A binder for this site on a DUF2383 domain-containing protein from Bacillota faced a mixed chemical problem. The largely helical surface presented tryptophan, methionine and leucine side chains among acidic and basic groups, so covering its greasy parts also meant accommodating charges that prefer water.

Target sequence: MENSDTRKLLQECDAGAKMAVTSIDEVLEKVCDSDMKHLLQESKKHHEKLGNEIHSLLDRCDTDEKDPSPMAKGMSWLKTNMKLGMDNSDATVADLITDGCNMGIKSLNKYLNEYEQADSSAKRLCKELTDIEEQLCTKLERYL

Starting nanobody sequence: EVQLVESGGGLVQAGGSLRLSCVASGINISGNLLAWYRQPPGNERDWVATILGKHTFYADSVKGRFTVSRDNAKNTLYLQMNSLEPEDTATYYCWDNLDEIWGQGTLVTVSS

Modelled complex:
Amino acid sequence: MENSDTRKLLQECDAGAKMAVTSIDEVLEKVCDSDMKHLLQESKKHHEKLGNEIHSLLDRCDTDEKDPSPMAKGMSWLKTNMKLGMDNSDATVADLITDGCNMGIKSLNKYLNEYEQADSSAKRLCKELTDIEEQLCTKLERYL
Amino acid sequence: EVQLVESGGGLVQAGGSLRLSCVASGINISGNLLAWYRQPPGNERDWVATILGKHTFYADSVKGRFTVSRDNAKNTLYLQMNSLEPEDTATYYCWDNLDEIWGQGTLVTVSS
């Protein structure tokens, strides 16, 4: 049985992980450097694995009455727009993903502080997701 | 108190231009994912434009005519609307994804 903070934190983490996977998927075909492509593919796998764990915990919450997460709404515009009109250089991709990671890190830390009463499992998953975002951001620096 | 306040709407003839402003208070919008949406009379709220960092994204219906920008020093989001068409008539809202807040909206009416 989770409290309201646990559910809310898990909802944001789930949406964030899905947003990351979707964003990576939309840019992979545009990436030329094989090491950069591999980096993004591995990061996608990490996000998917963590997202599945988050979703599993969220399924044990009351999921039928939640409002759409702000991050889920963000995913809609990403899918629509990342395929269009973008400079397709590796540096442009790295810049966009880095901006997304930094916004995600800020968001996850804000939610972690806001939902102080969340269960330790939810907080752990939020911190792990934050770590994955930080690692991706750091590893992309050489491609900026 | 955290709020977003839109301004700059009004009546304009087709082919005209308007610049909308969205001033944020109680929050720092630097680095946030910010967007403009619009709600035509009797319809649902539709996405118009998004800004994240230096990256801007536009709905197909406004691409090339509208420009979204941000002034971090003034904590303000802008929407420059050129070559306006009657179909652009709507209440325009700004949105801050991170803080999950909307402004109250500003009405734009484009007359033919």
């Amino acid at each position: 049985m989770e409290n309201s903070d646990t559910r809310k934190l898990l909802q944001e983490c789930d949406a964030g992980a899905k947003m990351a996977v979707t964003s990576i998927d939309e840019v992979l075909e545009k990436v030329c450097d094989s090491d950069m492509k591999h980096l993004l593919q591995e990061s996608k796998k990490h996000h998917e694995k963590l997202g599945n764990e988050i979703h599993s915990l969220l399924d044990r919450c009351d999921t039928d009455e939640k409002d759409p997460s702000p991050m889920a709404k963000g995913m809609s515009w990403l899918k629509t727009n990342m395929k269009l009109g973008m400079d397709n250089s590796d540096a442009t991709v790295a810049d966009l993903i880095t901006d997304g990671c930094n916004m995600g890190i800020k968001s996850l830390n804000k939610y972690l502080n806001e939902y102080e009463q969340a269960d330790s499992s939810a907080k752990r998953l939020c911190k792990e997701l934050t770590d994955i975002e930080e690692q991706l951001c750091t590893k992309l620096e050489r491609y900026l | 108190e955290v709020q977003l306040v839109e301004s700059g709407g009004g009546l304009v003839q087709a082919g005209g231009s308007l610049r909308l402003s969205c001033v944020a208070s109680g929050i720092n919008i630097s680095g946030n994912l910010l967007a403009w949406y619009r709600q035509p009379p009797g319809n649902e709220r539709d996405w118009v434009a998004t800004i994240l960092g230096k990256h801007t994204f536009y709905a197909d219906s406004v691409k090339g005519r509208f420009t979204v920008s941000r002034d971090n020093a003034k904590n303000t989001l802008y929407l420059q609307m050129n070559s306006l068409e009657p179909e652009d008539t709507a209440t325009y809202y700004c949105w801050d994804n991170l803080d999950e807040i909307w402004g109250q909206g500003t009405l734009v009416t484009v007359s033919s």

Every verdict on binding came from a predicted interface score, and the structures were likewise computed, not measured.

The starting nanobody served as the first working design, the best so far, on which each step was built. Step one was N32Y + N97F. In CDR1, Asn32 had hydrogen-bonded to target Lys106, while Asn97 in CDR3 had rested on target Pro70 and bonded to its backbone. The pair was inferior by the score and was dropped. No reliable pose emerged, so lost hydrogen bonds were only a possible cause.

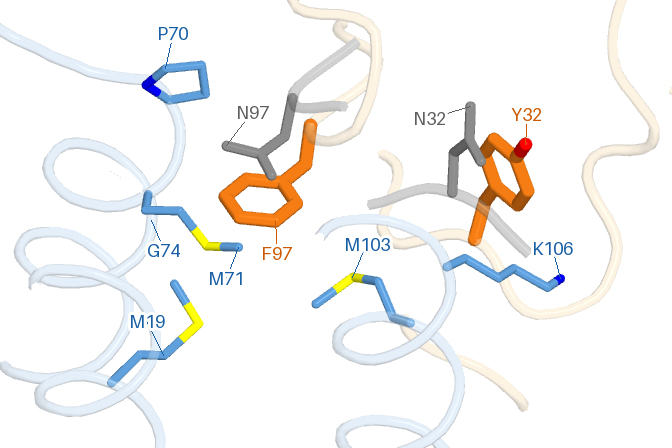
N32Y + N97F near target Pro70, Met71 and Lys106, with old side chains in gray, new ones in orange and target residues in blue. The close-ups each come from a single predicted structure, whose polar contacts are dashed; the text goes by what most predictions agree on, which may be fewer bonds.

H55R replaced a CDR2 histidine that lay against target Asp95, Leu96 and Asp99, hydrogen-bonding to Asp95 and the Leu96 backbone. It was expected to reduce affinity, and His55 stayed. The complex could not be modelled confidently. Although arginine complements acidic neighbours, it may have been too long to reproduce the ring's bonds.

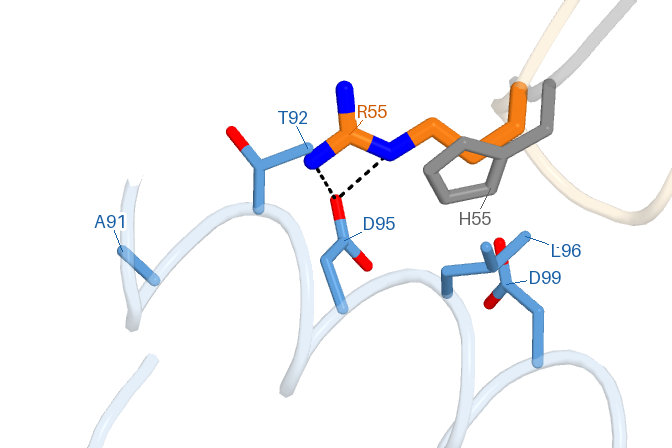
H55R beside target Asp95, Leu96 and Asp99.

Y58Q altered a CDR2 tyrosine that only grazed target Asn81. Predicted affinity was essentially unchanged, and the working design stood. Glutamine grazed the same residue, suggesting that neither side chain contributed much.

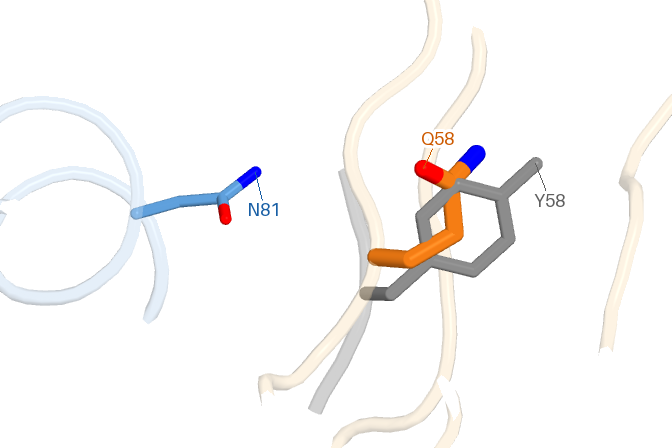
Y58Q next to target Asn81.

L33F enlarged a CDR1 leucine nestled against target Trp77 and Met103. The variant was inferior by the score and was set aside. Its placement was uncertain, but a rigid ring may have crowded a space that suited leucine.

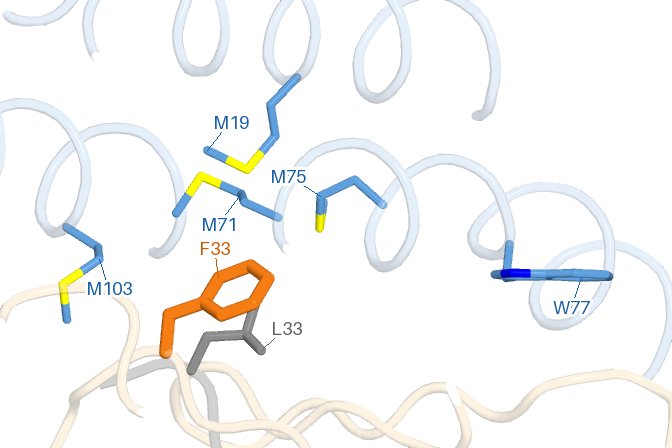
L33F among target Met19, Trp77 and Met103.

F57M + D99E changed Phe57 in CDR2, which touched target Trp77, Asn81 and Leu96, and the binder's Asp99 in CDR3, salt-bridged to target Lys110. The pair was expected to reduce affinity and was discarded. No trustworthy structure resulted. The charge was conserved, so either the missing ring or the longer acid might have mattered.

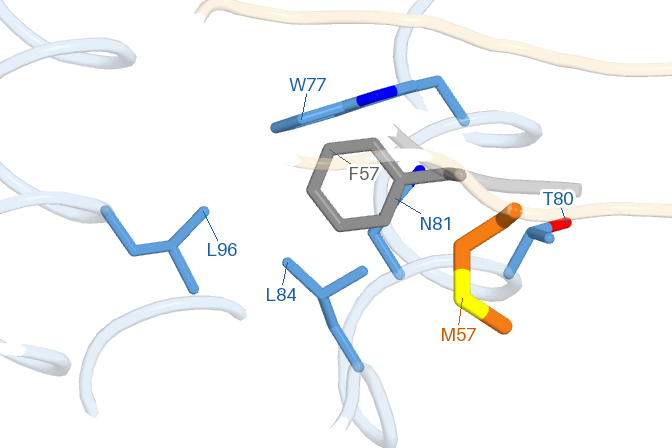
F57M near target Trp77, Asn81 and Leu96.

In N28S + G53I, both old residues made glancing contacts, Asn28 of CDR1 with target Lys106 and Gly53 of CDR2 with target Asp99. The result, inferior by the score, was not kept. Its geometry was unresolved, though a branched side chain can strain a turn that relies on glycine.

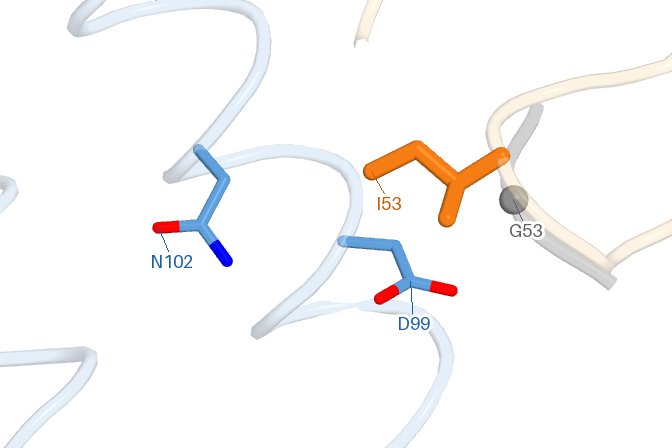
G53I beside target Asp99 and Asn102.

Y58W + D99Y replaced the tyrosine skimming target Asn81 and the aspartate paired with target Lys110. This combination was expected to enhance affinity and became the working design. Trp58 lightly touched target Asn81 and Leu84, and Tyr99 lay against target Lys110, while binder Asn97 lost its bond to the target backbone. An aromatic ring can cover lysine's hydrocarbon stem, which may have offset the lost salt bridge, but neither substitution was tested alone.

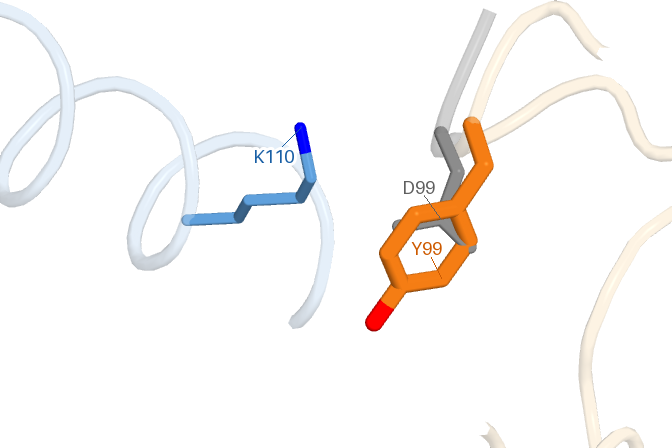
D99Y next to target Lys110.

F57L + N97L put leucines where Phe57 contacted target Trp77 and Asn81 and where Asn97 now brushed target Pro70 and Met71. It was inferior by the score, so both old residues remained. With no dependable pose, reduced aromatic contact with the target tryptophan was only a guess.

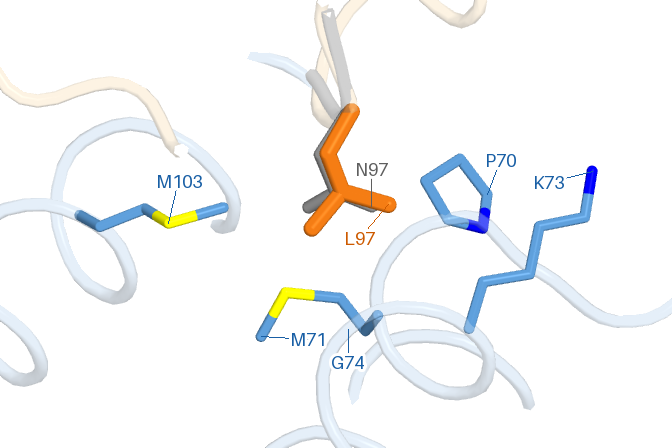
N97L near target Pro70, Met71 and Met103.

L52Y + L98Y exchanged two leucines: Leu52 in CDR2 sat on target Asp99 and Met103, and Leu98 in CDR3 on target Lys106, Ser107 and Lys110. The step was expected to reduce affinity sharply and was rejected. The binder could not be placed with confidence, perhaps because one or both rings were too bulky to lie against the helix.

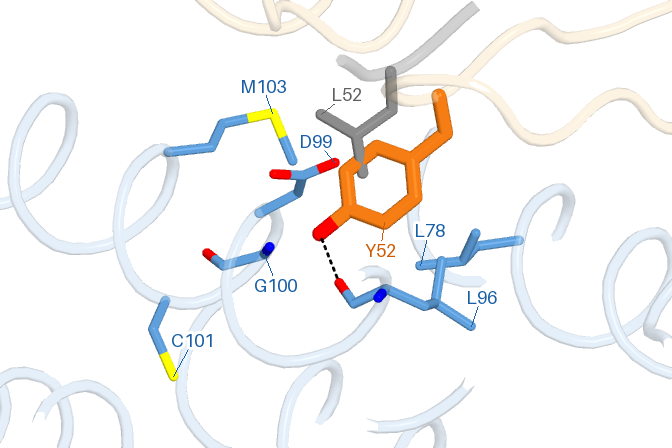
L52Y among target Leu96, Asp99 and Met103.

L98P + Y99F changed that same CDR3 leucine and removed the hydroxyl from the tyrosine lying on target Lys110. Far inferior by the score, it too was dropped. No credible pose was found. Proline shortens the side chain's reach and restricts the backbone, making it the likelier culprit.

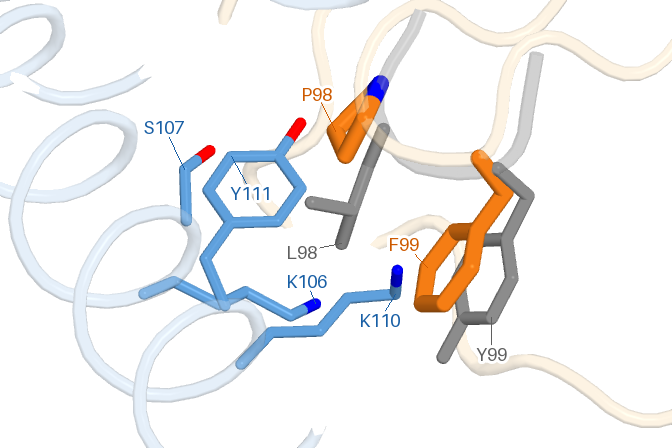
L98P + Y99F laid onto the working design's pose, near target Lys106, Ser107, Lys110 and Tyr111.

T50D + G53A altered CDR2, where Thr50 leaned on target Trp77 and Gly53 just reached target Asp99. It was expected to reduce affinity and was not retained. Asp50 left the tryptophan and only brushed target Asn81, while Ala53 settled against target Asp99. Binder His55 switched its hydrogen bond from target Asp95 to Asp99, and binder Asn97 met target Met103. Placing a charge beside a hydrophobic ring plausibly cost more than the new contacts returned.

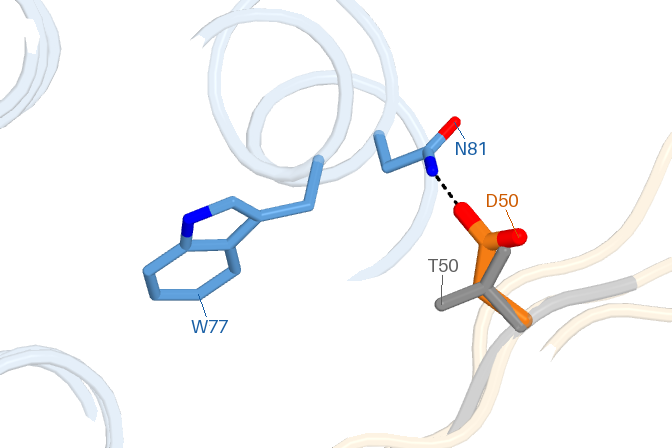
T50D beside target Trp77 and Asn81.

F57I + Y99E removed two rings, one resting on target Trp77 and Asn81, the other on target Lys110. The variant was inferior by the score, leaving the working design intact. Ile57 kept both contacts and added target Leu84, but Glu99 hardly reached the lysine. Despite gains elsewhere, including hydrogen bonds from binder Asn28 and Asn97, framework Trp47 lost touch with target Trp77. An opposite charge nearby evidently did not guarantee a salt bridge.

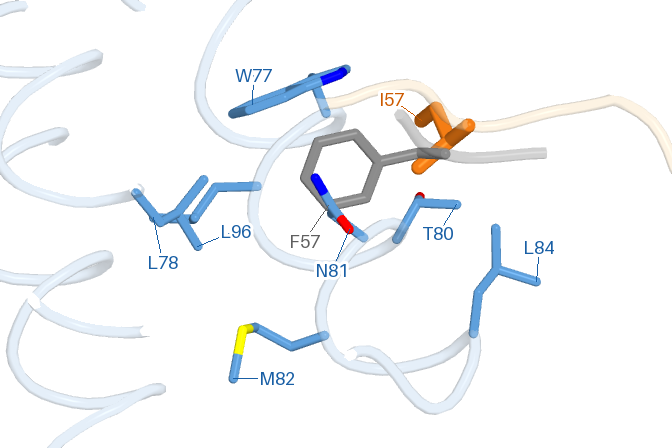
F57I near target Trp77, Asn81 and Leu84.

H55I + N97Y replaced the histidine bonded to target Asp95 and Leu96 and the asparagine skirting target Pro70 and Met71. It was expected to reduce affinity greatly and was discarded. The pose was unreliable, but isoleucine's side chain cannot hydrogen-bond, and the earlier H55R result also suggested a specific role for histidine.

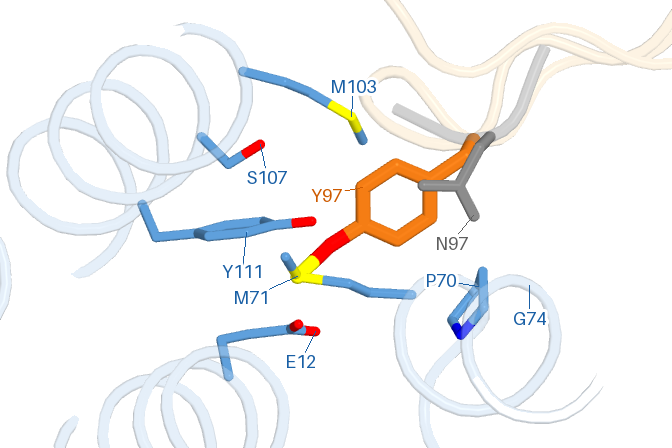
N97Y among target Pro70, Met71 and Tyr111.

G53S + L98E introduced polar groups at the glycine bordering target Asp99 and the leucine spanning target Lys106, Ser107 and Lys110. This pair was far inferior by the score and went no further. No convincing complex emerged, although the target lysines may have offered mainly their nonpolar stems, a poor setting for glutamate.

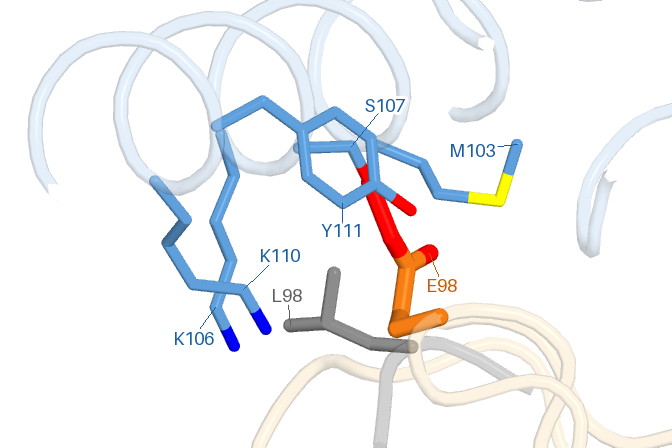
L98E beside target Lys106, Ser107 and Lys110.

E100K reversed the charge of a CDR3 glutamate that touched target Pro70 and, in the starting model, lay close to target Glu12. It was expected to enhance affinity and joined the working design. Lys100 formed a salt bridge with target Glu12 and a hydrogen bond to target Tyr111. This lone substitution probably turned repulsion into attraction.

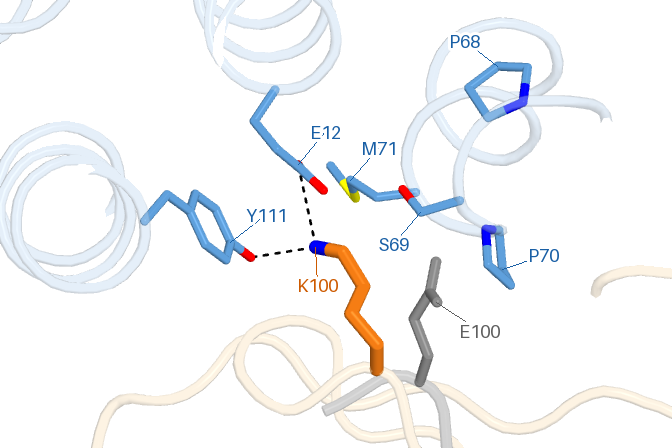
E100K near target Glu12, Pro70 and Tyr111.

F57W + N97F enlarged Phe57, by then against target Trp77, Met82 and Leu96, and Asn97, whose backbone bonded to target Tyr111. The pair was superior by the score and was adopted. Trp57 kept its predecessor's partners and added target Leu78, while Phe97 rested on target Met71. Binder Trp58 closed onto target Leu84, though binder Leu52 lost target Met103. Broader hydrophobic coverage probably helped, but the credit could not be divided. N97F had also appeared in the inferior first step, a reminder that a pair's result does not settle the value of each member.

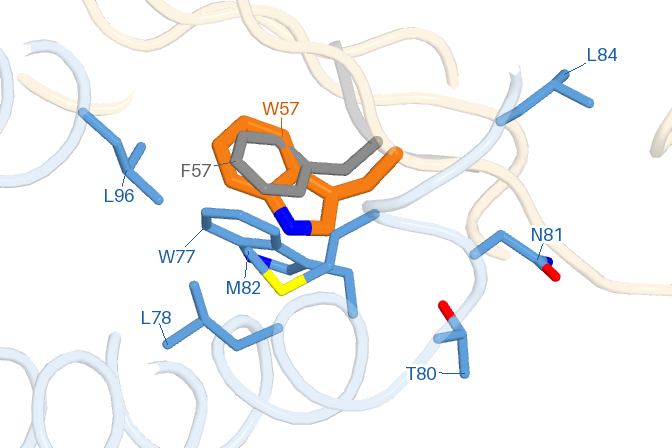
F57W among target Trp77, Leu78, Met82 and Leu96.

The best design overall carried F57W + Y58W + N97F + D99Y + E100K. It was far superior to the start by the score, with a moderately confident predicted interface.

Final sequence: EVQLVESGGGLVQAGGSLRLSCVASGINISGNLLAWYRQPPGNERDWVATILGKHTWWADSVKGRFTVSRDNAKNTLYLQMNSLEPEDTATYYCWDFLYKIWGQGTLVTVSS

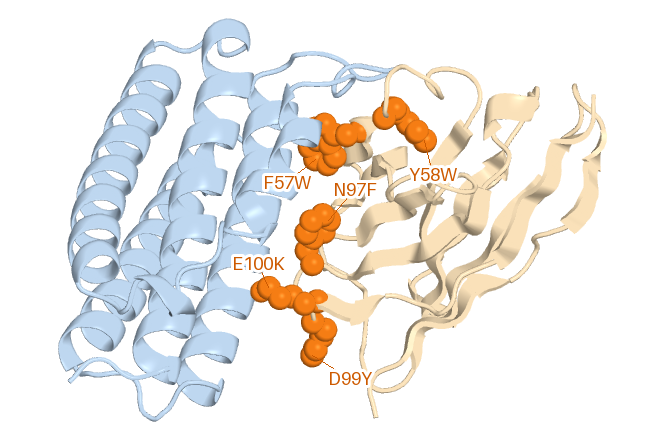
The whole final complex, with the target in pale blue, the binder in pale orange and side chains that differ from the start as orange spheres.

The predictions favored a binder that surrounded target Trp77 with Leu33, Trp47, Thr50 and a large aromatic at position 57, with Trp58 extending to target Leu84. In CDR3, they favored Phe97 against target Met71, Tyr99 along target Lys110 and a positive charge at position 100 facing target Glu12, though only the charge reversal was tested alone. They also favored keeping His55 for its hydrogen bonds and Leu98 for its fit against the helix. The changes to avoid, on these predictions, were extra bulk at binder position 33 and replacement of His55, along with, on the weaker evidence of paired substitutions, an acid at 50, nonaromatic side chains at 57 and replacement of Leu98.